Substitutions in a minibinder against the anaerobic ribonucleoside-triphosphate reductase-activating protein

A proline set in a loop between two glycines was the most distinctive residue of the site. It belonged to the target, a bacterial anaerobic ribonucleoside-triphosphate reductase-activating protein. Every structure and binding effect described here was predicted by computation, and none was measured.

Target sequence: MVRIVEGTSVDGPGLRTSVYFAGCRHRCPGCHNEQTWDFSAGSDMTVEEVMAVVRYNDFPVTFSGGDPMYSADAILPLARALVADGYGIWCYTGFTYEEIEQHGTEAQRELLGLVDVLVDGPYVASLRSIDLRFRGSSNQRLIDVKATLRSSIIRSWE

Starting binder sequence: NDLLDGLDEEFFELIDRHGQDSPEFIAALDRRYAEFRARLAGSGLSEQEIKERWAAAMMERAREWKARRAQ

This is the structural model for those sequences.
């Protein structure tokens, strides 16, 4: 894990605790988080240590950094603890919802099911717009995961 | 810093009045961030640097809000 940002408003609506995970193999040109691509970046924190930070601030949680889906096995205990305590989770990924649902590992699919909103898709610099809320390029989607699972049709958040 | 002028009063009033999860507070943060970003557009800062400066300012205020509630 690279870092925790306690009280950001730019990685999802309102004040959020953002947890940045190490590791990404997408290597999107122009990515804003290149420093997190190395899987050895950051430091190890226990689930208990992260939960202490989250509970102190009592804000909803965002998973970002490199790509959390590359570390789904390691993240699942934290995601389960967050949901058990009633915290909402937004997750940023370079994978698409369909890739995870249809071809993802068991851990990736379980993590997907714990997330409220998935911001999916790789960053594409030619599709960048300063007017986009909570995503870097227009190909990325803000997916309401619960609504999508209920309807079996991709449902946009907002 | 003129970029953040008036933010403290607006932040604390709205979060106390409406709550941290309220649409009113969320909309206010989004508006103020858009203004902050626009004011820095010609500064030479990257998008990430602007985002990080905003996050630091918000973290500082969130910590102060929490401290006020503890008193």
């Amino acid at each position: 894990m690279v870092r925790i940002v306690e009280g950001t408003s730019v990685d999802g609506p309102g004040l959020r605790t953002s947890v940045y995970f190490a590791g990404c193999r997408h290597r999107c040109p122009g990515c804003h988080n290149e420093q997190t691509w190395d899987f050895s970046a950051g430091s190890d924190m226990t689930v208990e240590e992260v939960m202490a930070v989250v509970r102190y601030n009592d804000f909803p949680v965002t998973f970002s950094g490199g790509d959390p889906m590359y570390s789904a096995d390691a993240i699942l205990p934290l995601a389960r603890a967050l949901v058990a305590d009633g915290y909402g989770i937004w997750c940023y990924t370079g994978f698409t919802y369909e890739e995870i649902e249809q071809h993802g590992t068991e851990a990736q699919r379980e993590l997907l099911g714990l997330v409220d909103v998935l911001v999916d898709g790789p960053y594409v610099a030619s599709l960048r717009s300063i007017d986009l809320r909570f995503r870097g390029s227009s190909n990325q989607r803000l997916i309401d995961v619960k609504a999508t699972l209920r309807s079996s049709i991709i449902r946009s958040w907002e | 810093n003129d970029l953040l002028d008036g933010l403290d009063e607006e932040f604390f009033e709205l979060i106390d009045r409406h709550g941290q999860d309220s649409p009113e507070f969320i909309a206010a943060l989004d508006r103020r961030y858009a203004e902050f970003r626009a004011r820095l557009a010609g500064s030479g800062l990257s998008e990430q640097e602007i985002k990080e400066r905003w996050a630091a300012a918000m973290m500082e205020r969130a910590r102060e809000w929490k401290a006020r509630r503890a008193q």

The binder was a helical miniprotein of 71 residues that could not be placed on the target with confidence. It served as the first running best, the design on which each mutant was built and against which it was judged. All substitutions were made in the binder.

Mutant 1. L29Y and R37W in helix 2 were combined with R63K in helix 3. None of the old residues had dependable contacts. For this variant, the interface with the target was predicted to bind worse. Its placement remained uncertain, so neither the bulkier aromatics nor the lysine could be blamed, and all three substitutions were dropped.

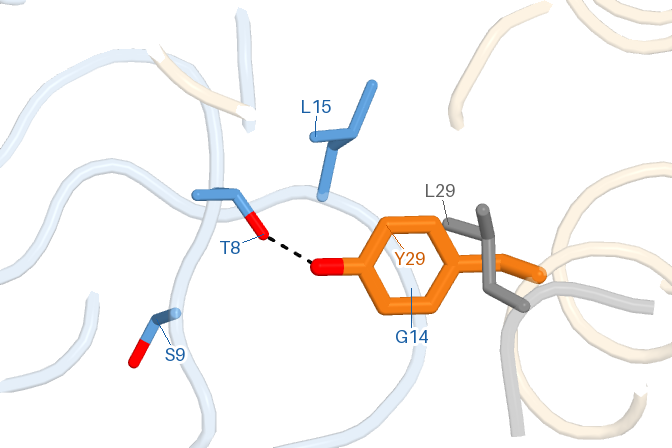
Binder L29Y with target T8, S9, G14 and L15, showing the old side chain in gray, the new one in orange and target residues in blue. Dashes in these pictures mark polar contacts in a single prediction; the description keeps to bonds found in a majority of the models.

Mutant 2. K66R exchanged a helix 3 lysine, with no established partner, for arginine. Predicted binding after K66R was about the same. The swap preserved a long, positive side chain, which may be why it mattered little. No reliable pose emerged, and the lysine stayed.

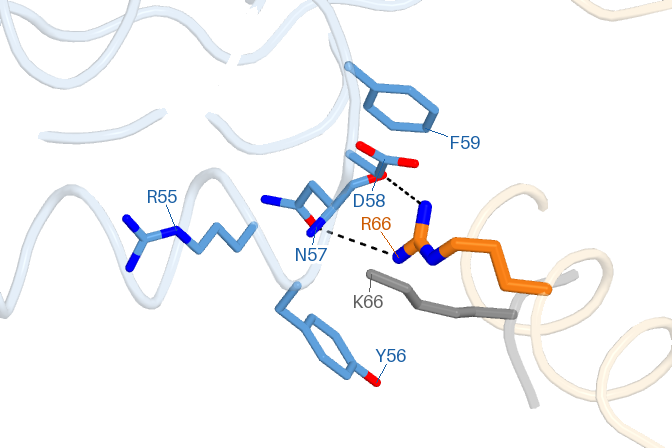
Binder K66R with target R55, Y56, N57, D58 and F59.

Mutant 3. Q48M and A57G changed two helix 3 residues whose contacts were unknown. Against the target, this variant was predicted to perform worse than the running best, and it was set aside. Glycine can loosen a helix, but with the pose still unsettled and methionine introduced alongside it, the cause stayed open.

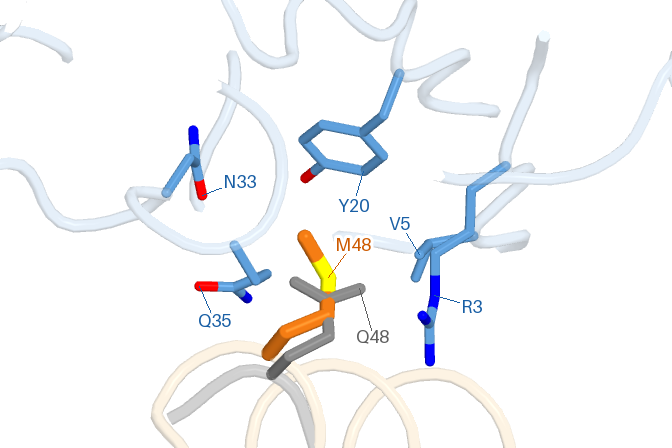
Binder Q48M, with the old binder laid onto the new pose, and target R3, V5, Y20, N33 and Q35.

Mutant 4. Q20H put an imidazole ring in a binder loop, and E47D shortened an acid in helix 3. Neither old residue had an assignable contact. In this variant, the binder's modelled hold on the target was essentially unchanged. Its position was still doubtful, and neither substitution was kept.

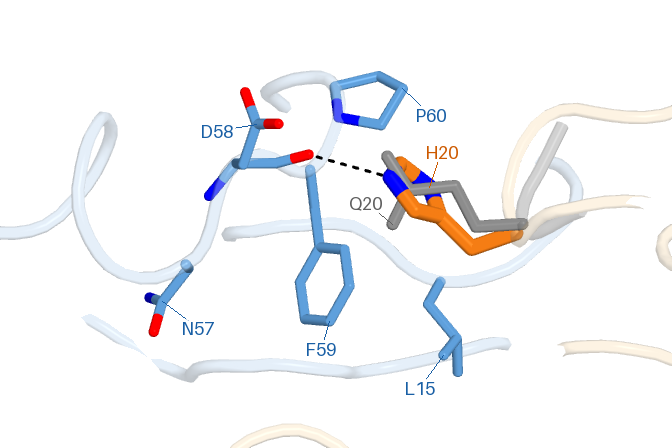
Binder Q20H with target L15, N57, D58, F59 and P60.

Mutant 5. Y33V replaced a helix 2 tyrosine whose partners were undetermined. The computed binding call for Y33V against the target was a loss, so the tyrosine stayed. Valine offers less surface and suits helices poorly, and either could have mattered, though there were no trustworthy contacts to check.

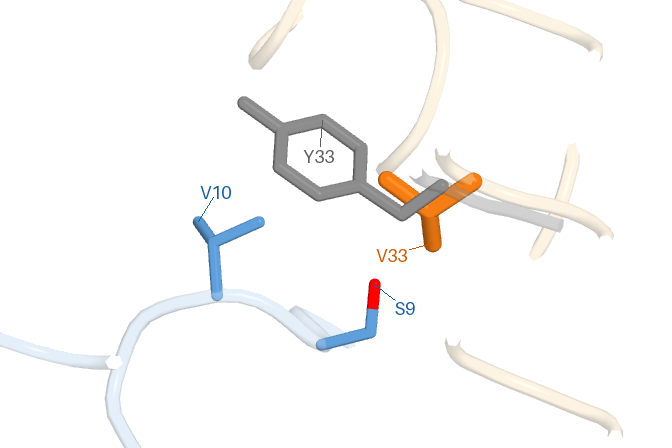
Binder Y33V with target S9 and V10.

Mutant 6. Q20R placed a positive charge at the loop glutamine, which had no defined contacts. With Q20R, the binder was predicted to rank alongside the running best. The added charge did not settle its placement and was not carried forward.

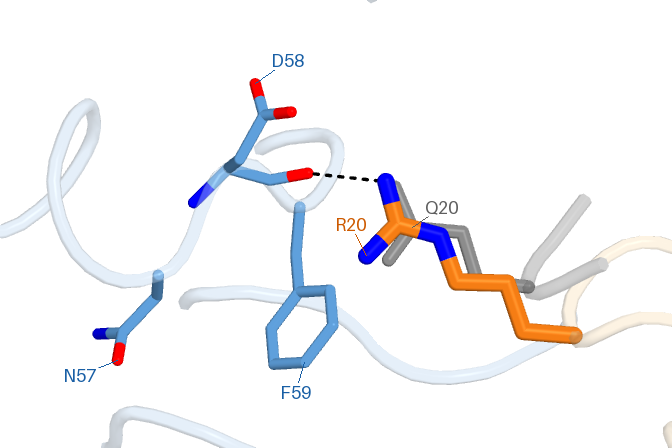
Binder Q20R with target N57, D58 and F59.

Mutant 7. Q20S shortened the loop residue, while Q48L and K66Y made helix 3 more hydrophobic. What the old residues touched was unknown. The interface of this variant was predicted to bind worse, and it was discarded. No dependable contacts appeared to explain the loss.

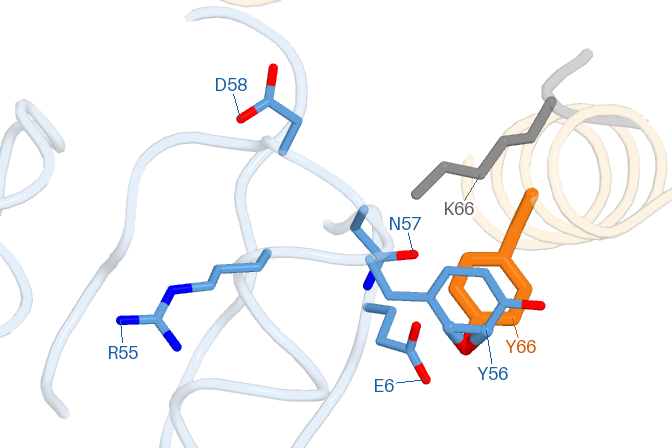
Binder K66Y with target E6, R55, Y56, N57 and D58.

Mutant 8. K51G and M58E replaced a lysine and a methionine in helix 3, both without established partners. Computed binding after these substitutions was weaker, and neither was kept. The pose stayed unresolved. The shift toward negative charge, the loss of nonpolar surface and a more flexible helix were all possible causes.

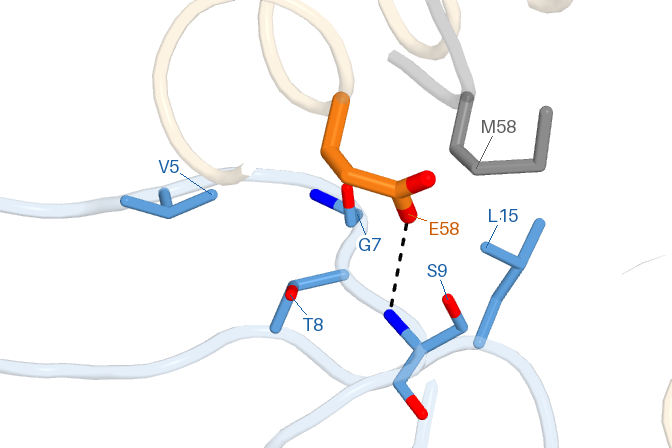
Binder M58E with target V5, G7, T8, S9 and L15.

Mutant 9. Q20M in the loop, I26V in helix 2 and Q48R in helix 3 altered residues with no reliable contacts. In the model, this variant performed on par with the running best. It also lacked a convincing position on the target, and the starting design remained in place.

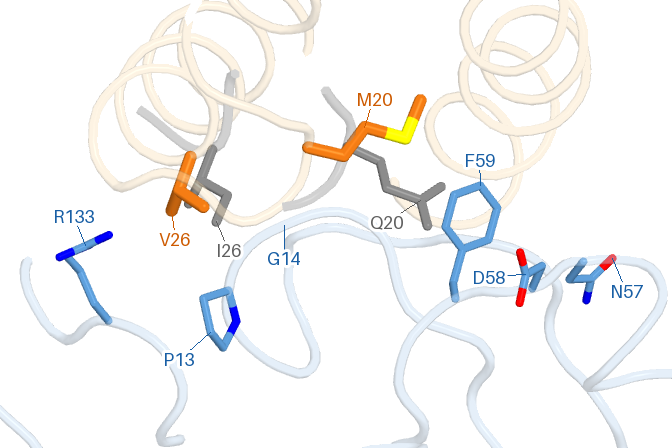
Binder Q20M and I26V with target P13, G14, N57, D58, F59 and R133.

Mutant 10. Q48M and A62L added nonpolar surface to helix 3, at positions whose contacts were undefined. In this variant, the binder's predicted hold on the target was far stronger, and it became the running best. A well-defined pose appeared, with binder M48 against target Y20 in a strand and binder L62 against target F59 in a loop. Hydrophobic side chains resting on aromatic rings may have anchored the helix at two well-separated points. Q48M had also been in the weaker mutant 3, which hinted that A62L mattered, but neither was tested alone.

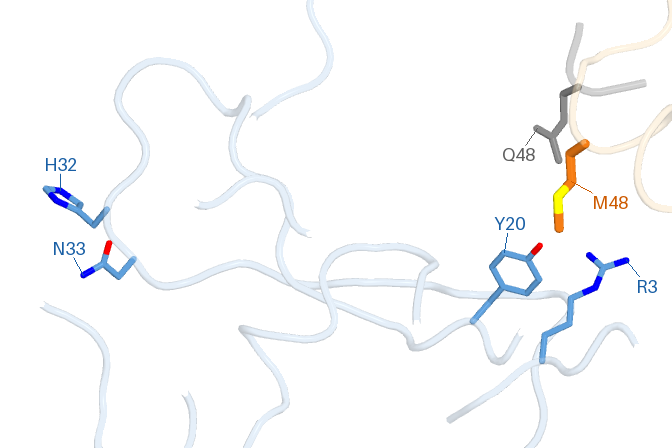
Binder Q48M with target R3, Y20, H32 and N33.

Mutant 11. A57G, E64A and R69K changed helix 3 residues that made no lasting contact with the target. The computed binding call was a gain, and all three were carried forward. The new residues made no lasting contact either, so the contacts did not explain the result. An indirect effect on charge or helix geometry was possible. A57G had now accompanied both a loss and a gain, leaving its own effect unclear.

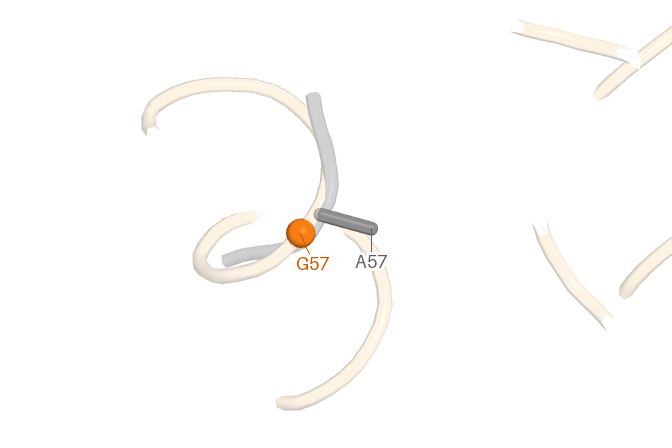
Binder A57G, with no target residue near enough to be drawn.

Mutant 12. I26V trimmed a helix 2 isoleucine that lay against target G14, and E47G removed a helix 3 side chain that touched target H32. With these substitutions, the binder was expected to rank below the running best, and both were dropped. Binder V26 only grazed target G14 and R133, while G47 had no persistent partner. Lost packing at either position could account for this. I26V had appeared in the neutral mutant 9, but that background had no defined interface to lose.

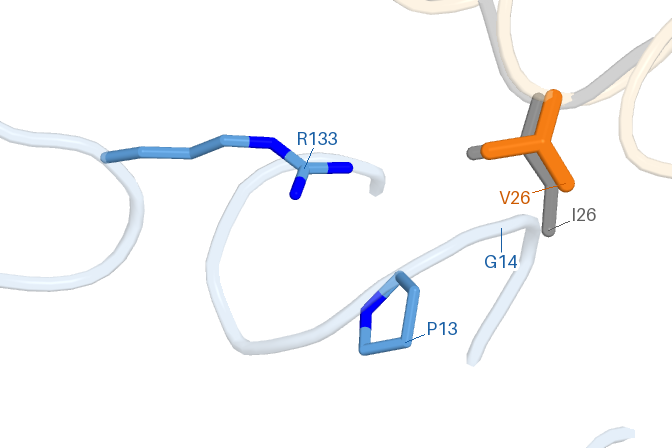
Binder I26V with target P13, G14 and R133.

Mutant 13. Q20M, M48R and A64E were made together. Binder Q20 had touched target L15 and F59, binder M48 had rested on target Y20 and Q35, and A64 had no regular partner. The interface of this variant was predicted to bind far worse, and it was rejected. Binder M20 kept only target F59. Binder R48 left target Y20 for W37 and came close to target R3, where the positive charges probably repelled. Elsewhere, binder M58 lost target L15, and binder R63 lost its salt bridge to target E6 and its packing against Y56. The same methionine and arginine had been tolerated in mutant 9, perhaps because no settled pose held them against the target. No single substitution could be assigned the loss.

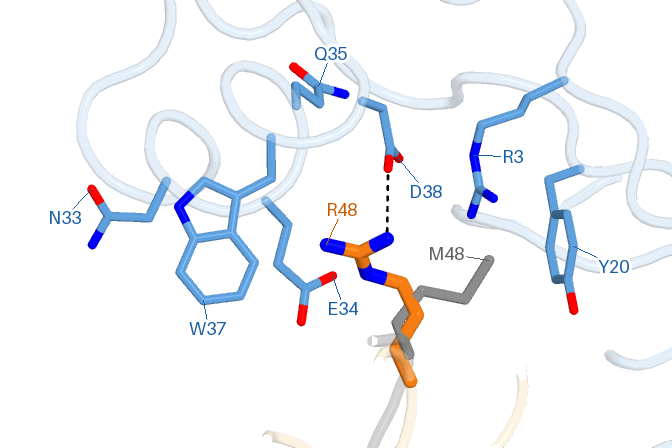
Binder M48R with target R3, Y20, Q35, W37 and nearby residues.

Mutant 14. D30E lengthened a helix 2 aspartate that formed a salt bridge with target R133. Predicted binding after D30E was stronger, and this mutant became the running best. The glutamate kept the bridge and also lay against target F134, while binder I26 picked up target P13. The extra methylene probably let the acid reach the arginine while offering nonpolar surface to the neighbouring ring. As the only substitution, it could be credited with the gain.

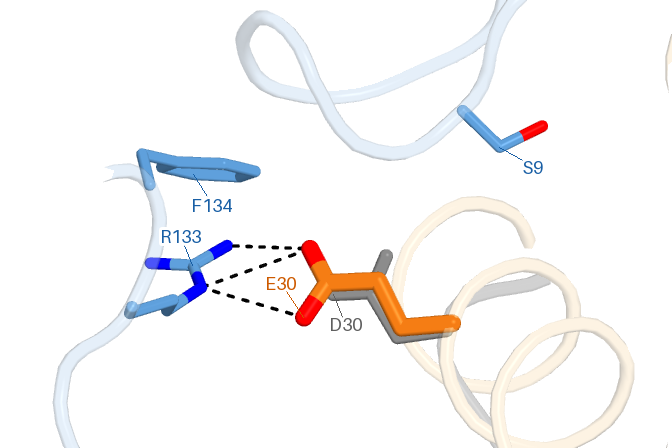
Binder D30E with target S9, R133 and F134.

Mutant 15. E52Y replaced a helix 3 glutamate that was salt-bridged to target R3. Against the target, the E52Y variant was computed to perform worse than the running best, so the glutamate stayed. The tyrosine lay across target R3 and V5, but the bridge was gone, and binder Q20 lost touch with target L15. Aromatic packing on this strand apparently did not repay the lost charge pairing.

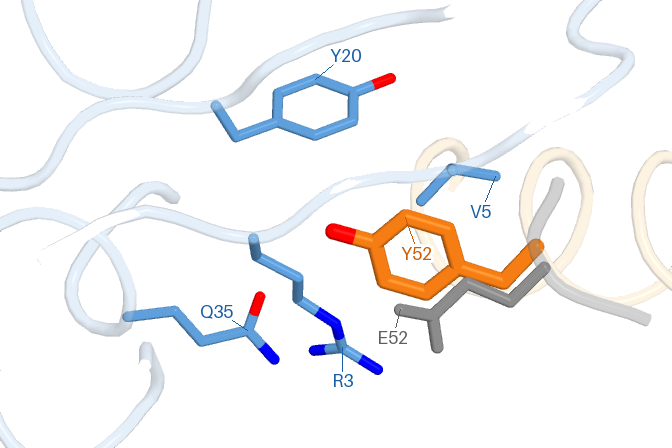
Binder E52Y with target R3, V5, Y20 and Q35.

Mutant 16. M48F and A55N both fell in helix 3. The methionine had rested on target Y20, and the alanine had only brushed the target strand from V5 to T8. In this variant, the binder's modelled hold was about the same, and neither substitution was kept. Binder F48 met target W37 instead. Binder N55 nestled against target T8, hydrogen-bonding to it and to the backbone of S9, and binder M58 gained contact with both. However, binder K51 lost its packing and salt bridge with target D11, and binder Q20 lost target L15. The gains and losses seemed to cancel.

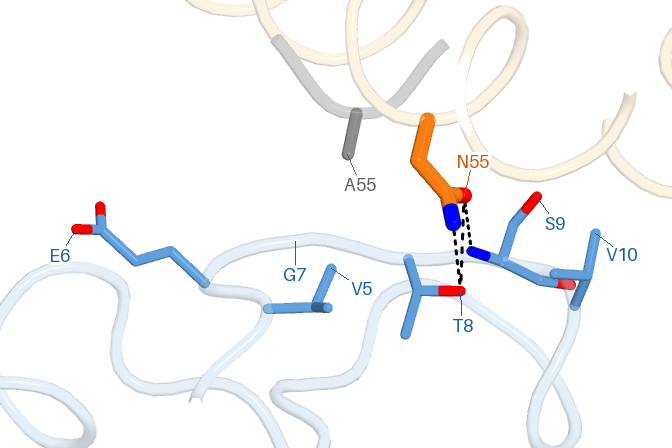
Binder A55N with target V5, E6, G7, T8, S9 and V10.

Mutant 17. K51Y, E52F and M58F put aromatics along helix 3. The lysine had lain against target T8 and D11, with a salt bridge to D11 and a hydrogen bond to Y20. The glutamate had paired with target R3, and the methionine had touched target L15. The computed binding call was a large loss, and the mutant was discarded. The binder could no longer be placed reliably. Removing complementary charges and fitting rigid rings where flexible chains had been probably undid the interface, though the effects could not be separated.

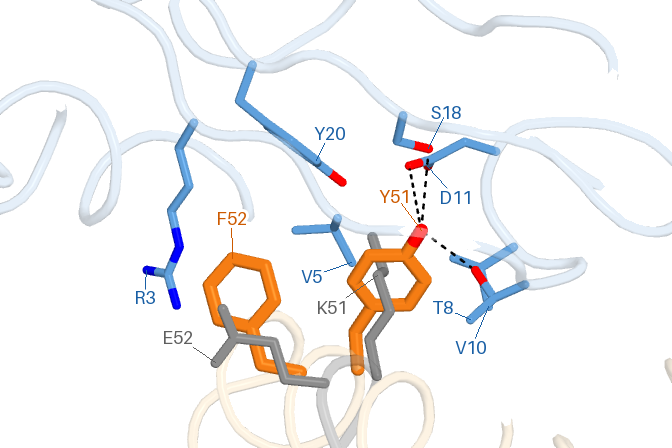
Binder K51Y and E52F with target R3, V5, T8, V10, D11, S18 and Y20.

The best design overall was mutant 14, which carried D30E, Q48M, A57G, A62L, E64A and R69K. It had a confidently modelled interface and was predicted to bind far better than the start.

Final binder sequence: NDLLDGLDEEFFELIDRHGQDSPEFIAALERRYAEFRARLAGSGLSEMEIKERWAAGMMERLRAWKARKAQ

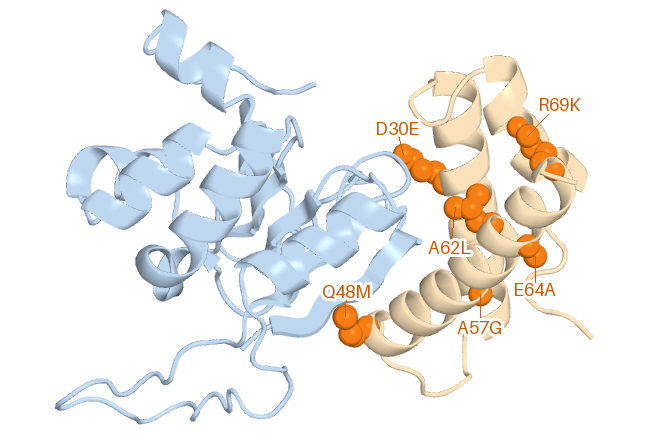
The whole final complex, with the target in pale blue, the binder in pale orange and side chains that differ from the start as orange spheres.

The predictions favored a binder that covered the target loop from S9 to L15 with largely nonpolar side chains. From binder helix 2, F25, I26 and L29 together covered target P13, G14 and L15, and Y33 met target V10. Binder M58 and Q20 also touched target L15, while binder W54 lay against target S9 and hydrogen-bonded to it. Along helix 3, the favored design set hydrophobic chains against aromatic rings: binder M48 on target Y20, and binder M59 and L62 on target F59.

Around this packing, the predictions favored long side chains of complementary charge: binder K51 for target D11, E52 for target R3, R63 for target E6 and E30 for target R133. Single substitutions supported glutamate over aspartate at binder position 30 and over tyrosine at 52. On the less direct evidence of combined substitutions, the predictions argued against a positive charge at binder position 48 near target R3, against trimming positions 26 and 47 together, and against loading positions 51, 52 and 58 with aromatics.